The binder covers a surface where an exposed β-strand lies beside an α-helix on its target, an anti-sigma regulatory factor (a serine/threonine protein kinase) from Pseudodesulfovibrio. It is a 70-residue minibinder that pairs its first strand with the target strand and rests its first helix against the target helix.

Target sequence: MAKEADMPGISLSIPSRADAVRWACLAIRGLLQGVTLDDEEKYHVELAVSEAATNSLRHAYNGEPGHEIGLRVSIDREKVVVEIVDTGRSLDPCLLECACLPPETEARQDSGGRGLFLIREVMDEVRVGRVDGRNVLRMTKSHKGLK

Starting binder sequence: SLEKFKGGFAIKVRALNKAIALILIEGVREFEPDISIKEVEDIENVPPDPEEPYQAYIDKDFNVLIFIKD

Computed backbone of the complex, before any changes:
């Protein structure tokens, strides 16, 4: 049984455009005011959100207009969880396992692997999946509790 | 759809409750203090003013629509 969270939760829907991604990052920054993450940790969450949403914009949707990117944020006593949801082309799960390759040795056009490598470097857990035609990228950052 | 807003774009937010919606709005105001905030019956029926650069609307179910001018 999932525990009853006493912390904020939201879901956002934004159009697949770069300026909307930036605005979504500002909205998430506002939510993070209430968590005990320090400024660097909050910046890392914002960076991860930006990279993940950009991956949906540029790689899942191939830059095509008219799509939506979903963002879900859940905060509890132990962690901040962000999910990025799109309906674009699937993300290769191997990119998460192979994202440690140096950029100069493996050039992957339109792969999104560089952004995923960065997300893995700044977040405590990253998982990717595809359910019912939706790509879901789930990112977790642990915190010491709300104050 | 989100692309129906002439002169800009909108972000739709579904907040779990009123407290979360208010936290979001206060956070946005900290960065964009000029944002106008209005209560409406249903955010799906809001025609944003295309001349106002930042607009927020909240309905009775704590859905929030944030319009940003291009």

All structures and binding effects described here are computed, not measured. Each variant is made from the current lead, the best design up to that point, and compared with it.

## Variant 1: A10R

Against the starting design, A10R likely loses on binding. Binder Ala10, in the first strand, only grazes target Ser13 and Pro15. The arginine variant yields no reliable model of the complex, so contacts cannot explain the loss, although a long, charged side chain may be hard to accommodate here. Alanine stays.

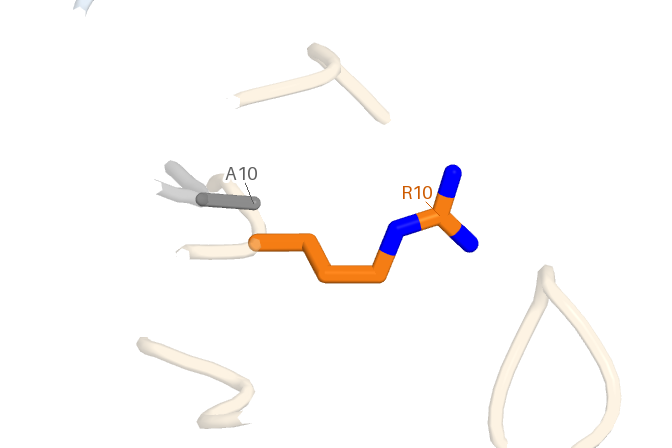
The A10R site, with no target residue near enough to draw; close-ups show the old side chain in gray, the new one in orange and target residues in blue. In every panel, a dashed line is a polar contact in that particular model; the discussion ignores those that don't recur across predictions.

## Variant 2: F31K

The F31K substitution greatly boosts predicted affinity. In the binder's first helix, Phe31 lies against target Arg29, whereas Lys31 lies against target Trp23 and Leu26. Binder Ile23 also gains contact with target Gly30. Lysine can pack through its methylene groups while leaving its charge in water, which may suit this site better than a rigid ring does. This variant becomes the current lead.

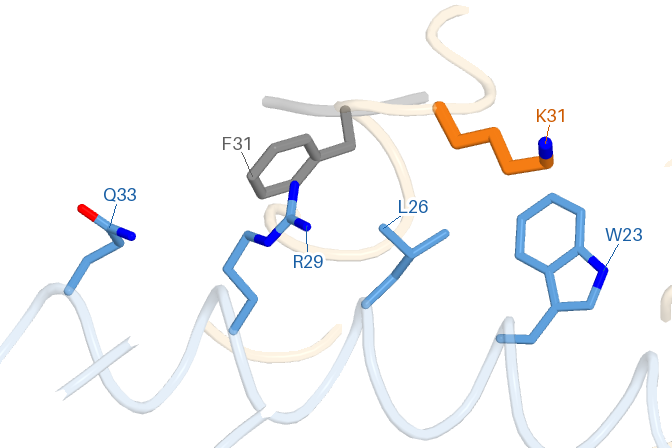
F31K with target Trp23, Leu26, Arg29 and Gln33.

## Variant 3: V28I

For V28I, the computed result is a gain in binding over the current lead. Valine and isoleucine at this binder helix position both contact target Trp23 and Ala27. Since the partners are unchanged, the extra carbon plausibly fills the same nonpolar space more fully. Ile28 is carried forward with Lys31.

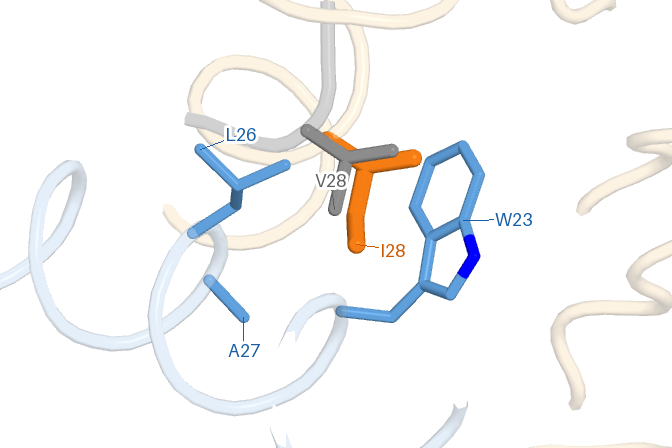
V28I beside target Trp23, Leu26 and Ala27.

## Variant 4: K12P

With K12P, the binder is predicted to grip the target far less well. Binder Lys12 pairs with target Ser13 through a backbone hydrogen bond. Proline keeps such a bond and adds packing against that serine. Elsewhere, binder Ile11 and Leu16 gain contacts, but binder Glu3 leaves target Pro15 and binder Lys31 leaves target Trp23. Proline lacks an amide hydrogen and restricts the backbone, so it may strain the paired strand. Lys12 is retained.

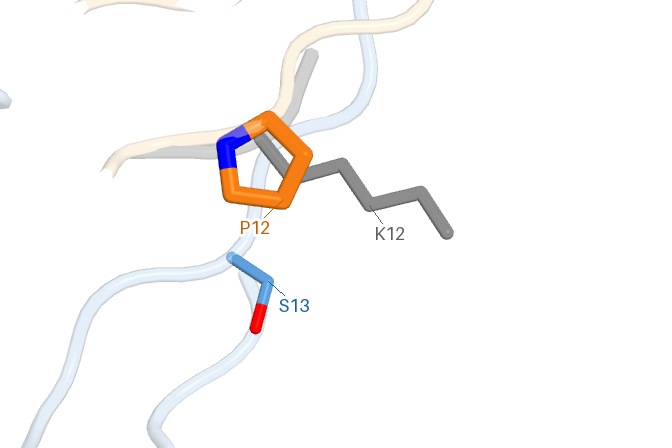
K12P next to target Ser13.

## Variant 5: S1V

Applied to the current lead, S1V strongly disfavors modelled binding. The binder's terminal Ser1 brushes target Glu68, while valine finds no lasting partner. Its neighbors are affected too: binder Leu2 loses target Ser13 and Ile14, and binder Glu3 loses target Pro15. A branched, nonpolar first residue may therefore unsettle the whole N-terminal loop. Serine stays.

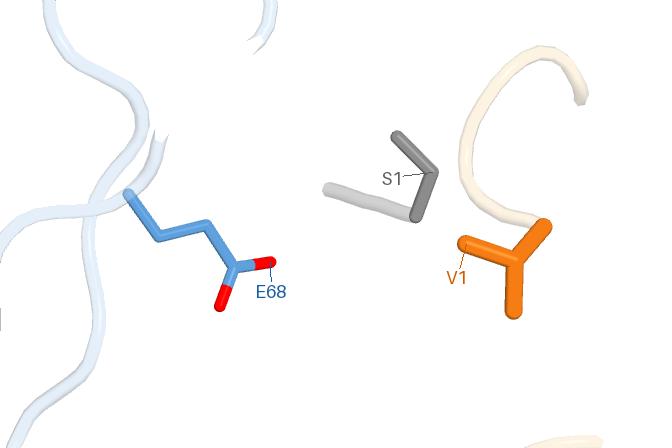
S1V with target Glu68.

## Variant 6: I23A and I28V

With I23A and I28V together, we would expect stronger binding than the current lead's. In the binder helix, Ile23 lightly touches target Gly30 and Leu31; Ala23 does likewise and also grazes target Ala27. Binder Val28 keeps the contacts with target Trp23 and Ala27, and binder Leu16 gains packing against target Gly9.

Because I28V undoes an earlier gain, and the design now differs from variant 2 only by I23A, alanine is the likelier source of the improvement. A smaller side chain may let the two helices settle together. Both substitutions enter the current lead.

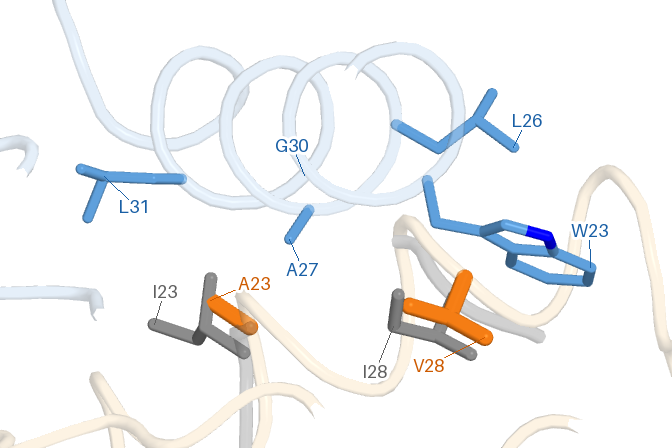
I23A and I28V with target Trp23, Leu26, Ala27, Gly30 and Leu31.

## Variant 7: F9N

Against the current lead, F9N likely loses on binding by a wide margin. Phe9, in the binder's first strand, spans target Pro15, Arg17, Asp19 and Ala20, whereas asparagine only skims Arg17. The binder shifts: its Ile66 and Ile68 gain contacts, while its Leu2 loses most of its own. A small amide apparently cannot replace the broad face of the ring, and Phe9 is kept.

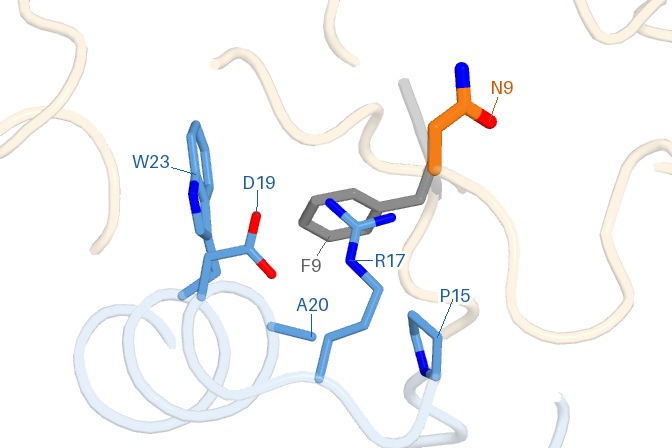
F9N with target Pro15, Arg17, Asp19, Ala20 and Trp23.

## Variant 8: E3W and G27N

The E3W and G27N pair severely compromises predicted affinity. In the binder's N-terminal loop, Glu3 contacts target Pro15, but Trp3 lies against target Glu68. In the binder helix, Gly27 grazes target Leu26, Ala27 and Gly30, while Asn27 packs against Leu26. Binder Phe9 gains target Trp23, but binder Leu2 and Val28 lose contacts. Added bulk at either site could displace these neighbors, and neither substitution is kept.

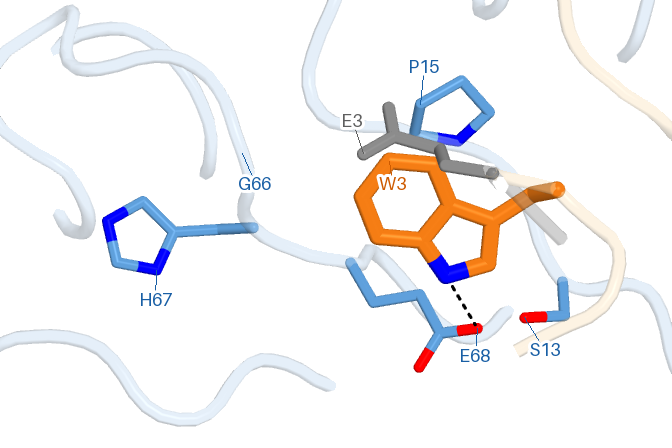
E3W with target Ser13, Pro15 and Glu68, the old binder overlaid on the new pose.

## Variant 9: L2I and K4E

For L2I with K4E, the computed result is a large loss of binding. Binder Leu2 contacts target Ser13, Ile14, Pro15 and Glu68. Ile2 instead packs against target Leu12, Ile14, Pro15 and Ala24 and makes a backbone hydrogen bond to Ser13. Binder Lys4 has no stable partner, whereas Glu4 touches target Pro15 and forms a salt bridge with target Arg17. These contacts look favorable and do not explain the loss. The current lead is unchanged.

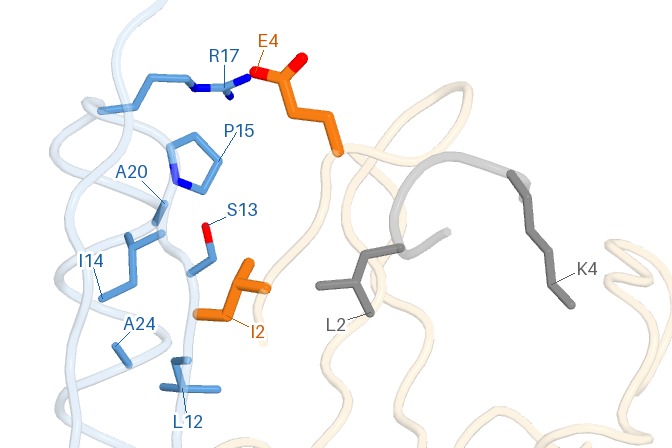
L2I and K4E with target Leu12, Ser13, Ile14, Pro15, Arg17 and Ala24, the old binder overlaid on the new pose.

## Variant 10: L2I and K12N

With L2I and K12N, the binder's modelled grip is much weaker. This time binder Ile2 holds none of leucine's contacts, while binder Asn12 preserves lysine's backbone bond to target Ser13. Both variants containing L2I fare badly, which suggests that branching near the backbone suits this loop poorly, though neither isolates that substitution. The pair is set aside.

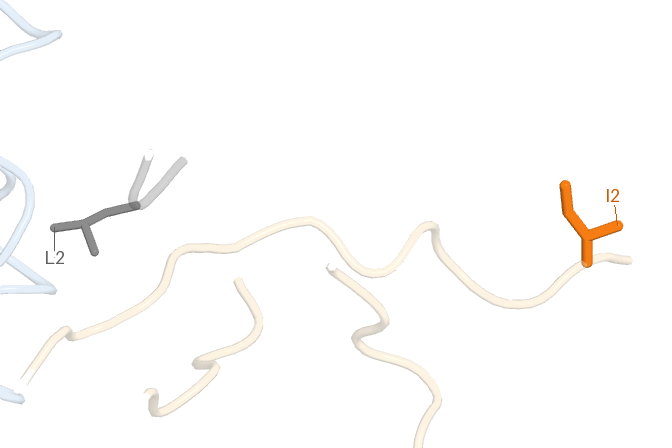
L2I with the old binder overlaid on the new pose and no target residue near enough to draw.

## Variant 11: V28Y and E32M

Applied together, V28Y and E32M strongly disfavor predicted binding. Binder Tyr28 keeps valine's contacts with target Trp23 and Ala27, adds target Leu26 and hydrogen-bonds to the Trp23 backbone. In the following binder loop, Met32 touches Trp23 as Glu32 does. However, binder Tyr54 loses its contact with that tryptophan. The new ring may crowd the side chains around it, although methionine could share the responsibility. Neither is adopted.

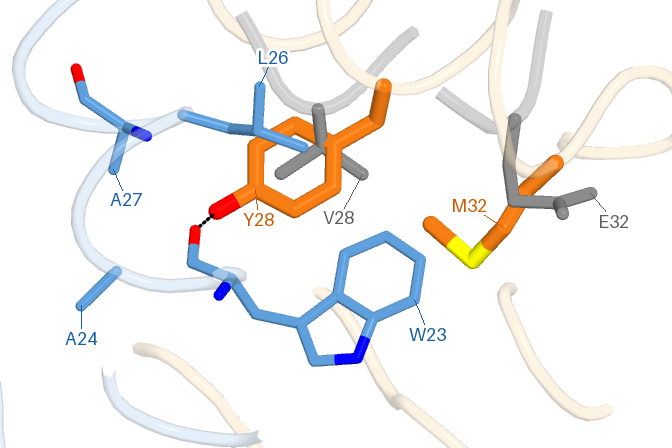
V28Y and E32M with target Trp23, Ala24, Leu26 and Ala27.

## Variant 12: R14T

For R14T, we would expect weaker binding than the current lead's. Arginine and threonine at this binder strand position both form a backbone hydrogen bond with target Ser11, so the contacts leave the loss unexplained. Arginine's length or charge may contribute something beyond strand pairing, and it is retained.

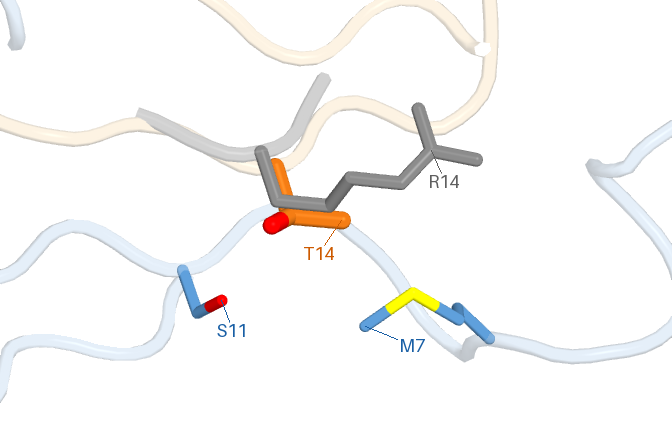
R14T with target Met7 and Ser11.

## Variant 13: R14E and I20V

Against the current lead, R14E with I20V likely loses on binding. Binder Glu14 keeps the backbone bond to target Ser11. In the binder helix, Ile20 grazes target Ile10 and Leu31, whereas Val20 packs against Ile10. Binder Leu16 loses its packing against target Gly9. The result fits a preference for arginine at binder position 14, but the two substitutions cannot be separated. Neither is carried forward.

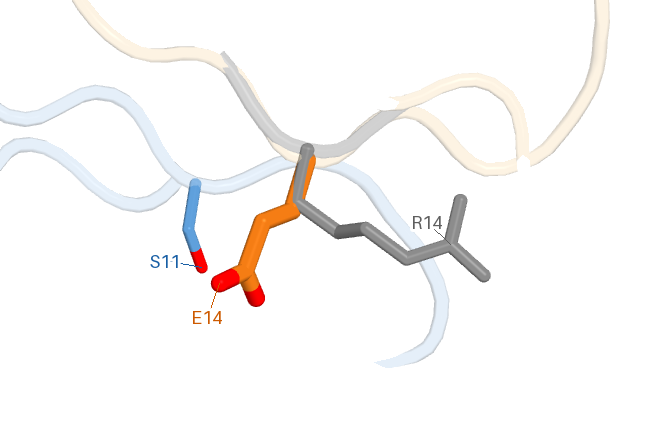
R14E beside target Ser11.

## Variant 14: E3R and L24F

The E3R and L24F substitutions sharply reduce computed affinity. Binder Arg3 gives up glutamate's contact with target Pro15. Binder Leu24 reaches from its helix to Ile10 on the target strand and to Ala27 and Leu31 on the target helix; Phe24 loses Leu31. Binder Val28 also leaves target Ala27, although binder Leu2 and Phe9 gain contacts. The ring may wedge the helices apart, the loop may suffer from the charge reversal, or both. The current lead stands.

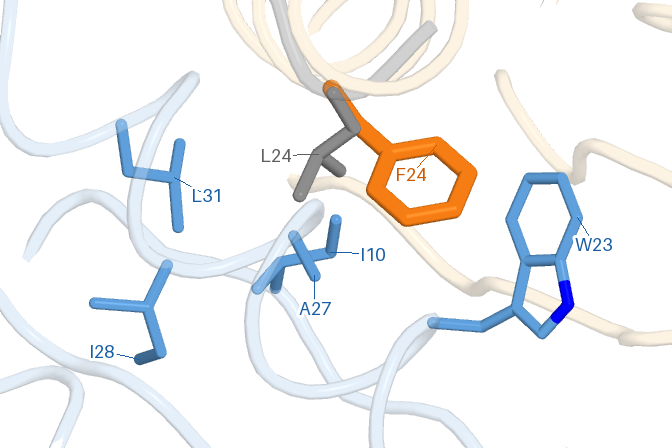
L24F with target Ile10, Trp23, Ala27, Ile28 and Leu31.

## Variant 15: I11N

With I11N, the binder is expected to hold the target far more weakly. Ile11, in the binder's first strand, touches both Ile14 on the target strand and Trp23 on the target helix. Asparagine makes no lasting contact, and the binder adopts a different pose. Burying an amide between nonpolar groups is costly, so isoleucine probably serves as a hydrophobic anchor. It is kept.

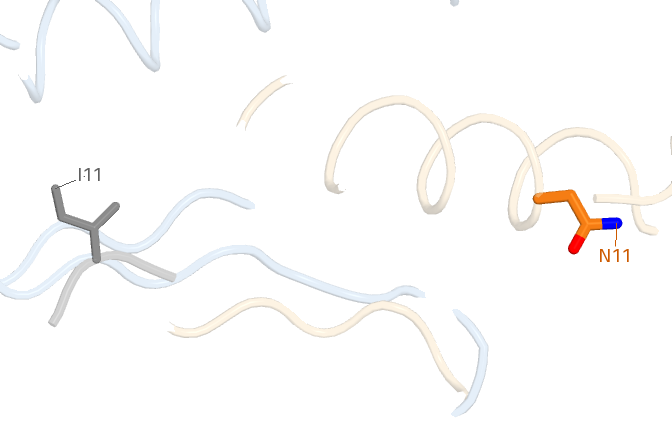
I11N with the old binder overlaid on the new pose and no target residue within drawing distance.

## Variant 16: I68V

Applied to the current lead, I68V heavily disfavors predicted binding. Both side chains reach target Trp23 from the binder's fourth strand. The differences appear elsewhere: binder Phe9 and Leu16 gain contacts, while binder Leu2 loses target Ser13, Ile14 and Glu68. Removing one carbon may alter how the binder seats, though the local contacts do not explain so large an effect. Ile68 stays.

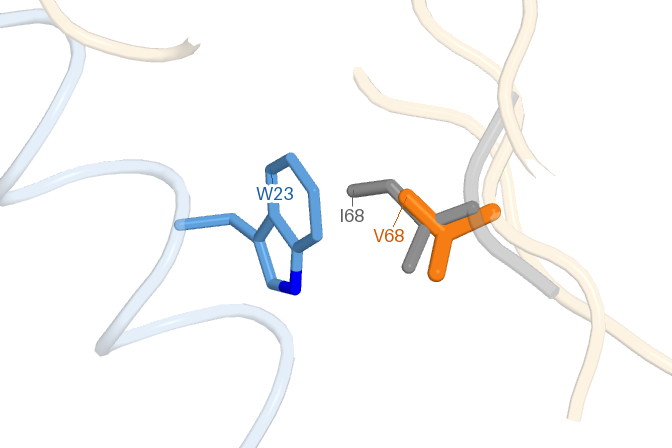
I68V beside target Trp23.

## Variant 17: F9D and K31I

For F9D with K31I, the modelled result is a large loss relative to the current lead. Binder Asp9 keeps target Pro15 and Arg17 and forms a salt bridge with the latter, but lacks phenylalanine's contacts with target Asp19 and Ala20. Binder Ile31 keeps target Leu26 and removes a positive charge near target Arg22, yet loses target Trp23, as does binder Ile68. Lost packing seems to outweigh better charge pairing, in line with F9N, although either substitution could contribute. Neither is kept.

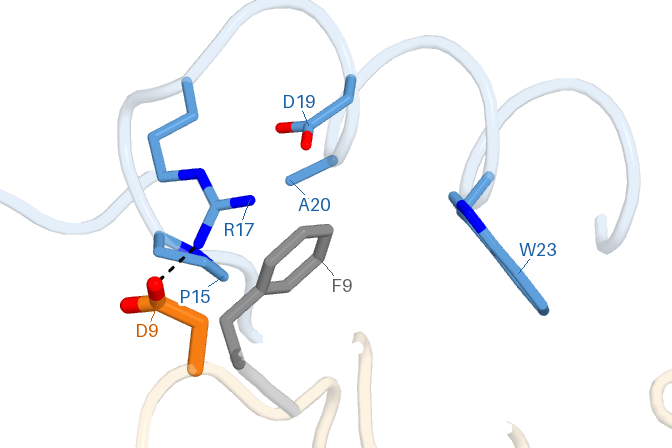
F9D with target Pro15, Arg17, Asp19, Ala20 and Trp23.

## Variant 18: L2Y

For L2Y, we would expect much weaker binding than the current lead's. Binder Tyr2 retains leucine's contacts with target Pro15 and Glu68 but loses target Ser13 and Ile14, while binder Ile20 gains target Pro8. The larger, flat ring probably fits less closely against the target strand. Leucine stays.

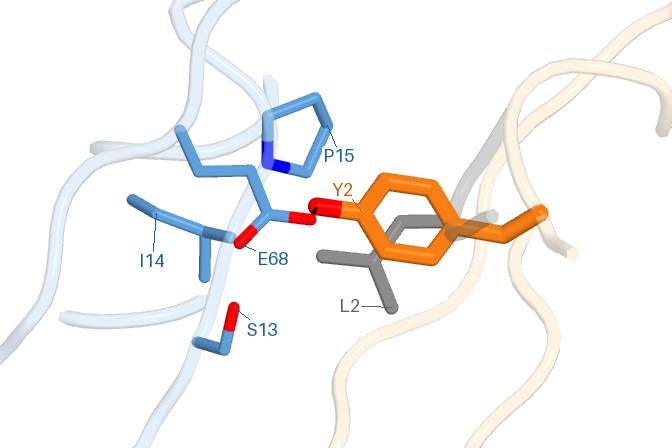
L2Y with target Ser13, Ile14, Pro15 and Glu68.

## What the target favors

The best design overall is variant 6, predicted to bind far better than the start and modelled with a confident interface. It carries F31K and I23A, with position 28 back at its original valine.

Final binder sequence: SLEKFKGGFAIKVRALNKAIALALIEGVREKEPDISIKEVEDIENVPPDPEEPYQAYIDKDFNVLIFIKD

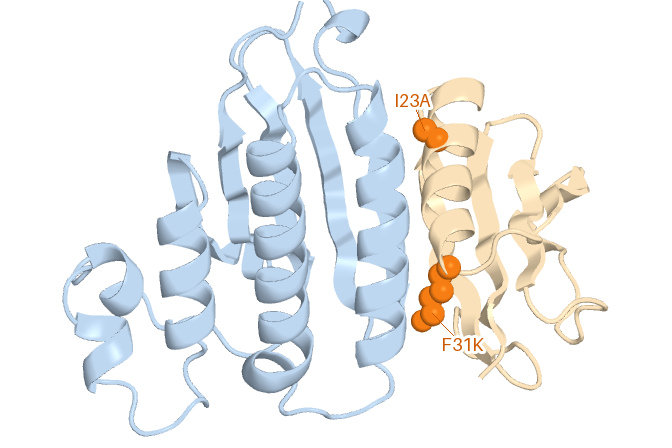
The final complex, with the target in pale blue, the binder in pale orange and side chains that differ from the start as orange spheres.

The predictions favor a binder strand that pairs through the backbones of Lys12 and Arg14 with target Ser13 and Ser11. This strand does best with an aromatic ring at position 9, a small residue at 10, a branched hydrophobe at 11 and arginine at 14. Small polar residues at 9 or 11, arginine at 10 and proline at 12 are disfavored.

On the target helix, Trp23 is the central partner, surrounded by binder Ile11, Val28, Lys31, Glu32, Tyr54 and Ile68. The models prefer lysine to phenylalanine at binder position 31 and isoleucine to valine at 68. They also favor modest side chains along the binder helix: alanine at 23, leucine at 24, glycine at 27 and valine or isoleucine at 28, although the evidence against bulkier residues comes from paired substitutions. Salt bridges from binder Glu30 to target Arg29 and from binder Asp70 to target Arg17 complete this surface, but no variant tests them.

The predictions also favor preserving the binder's N-terminal Ser1, Leu2 and Glu3, with the leucine lying along target Ser13 to Pro15. Many of the largest predicted losses coincide with disruption of that packing, and a variant that adds a hydrogen bond or salt bridge can still rank far below one that keeps the existing fit.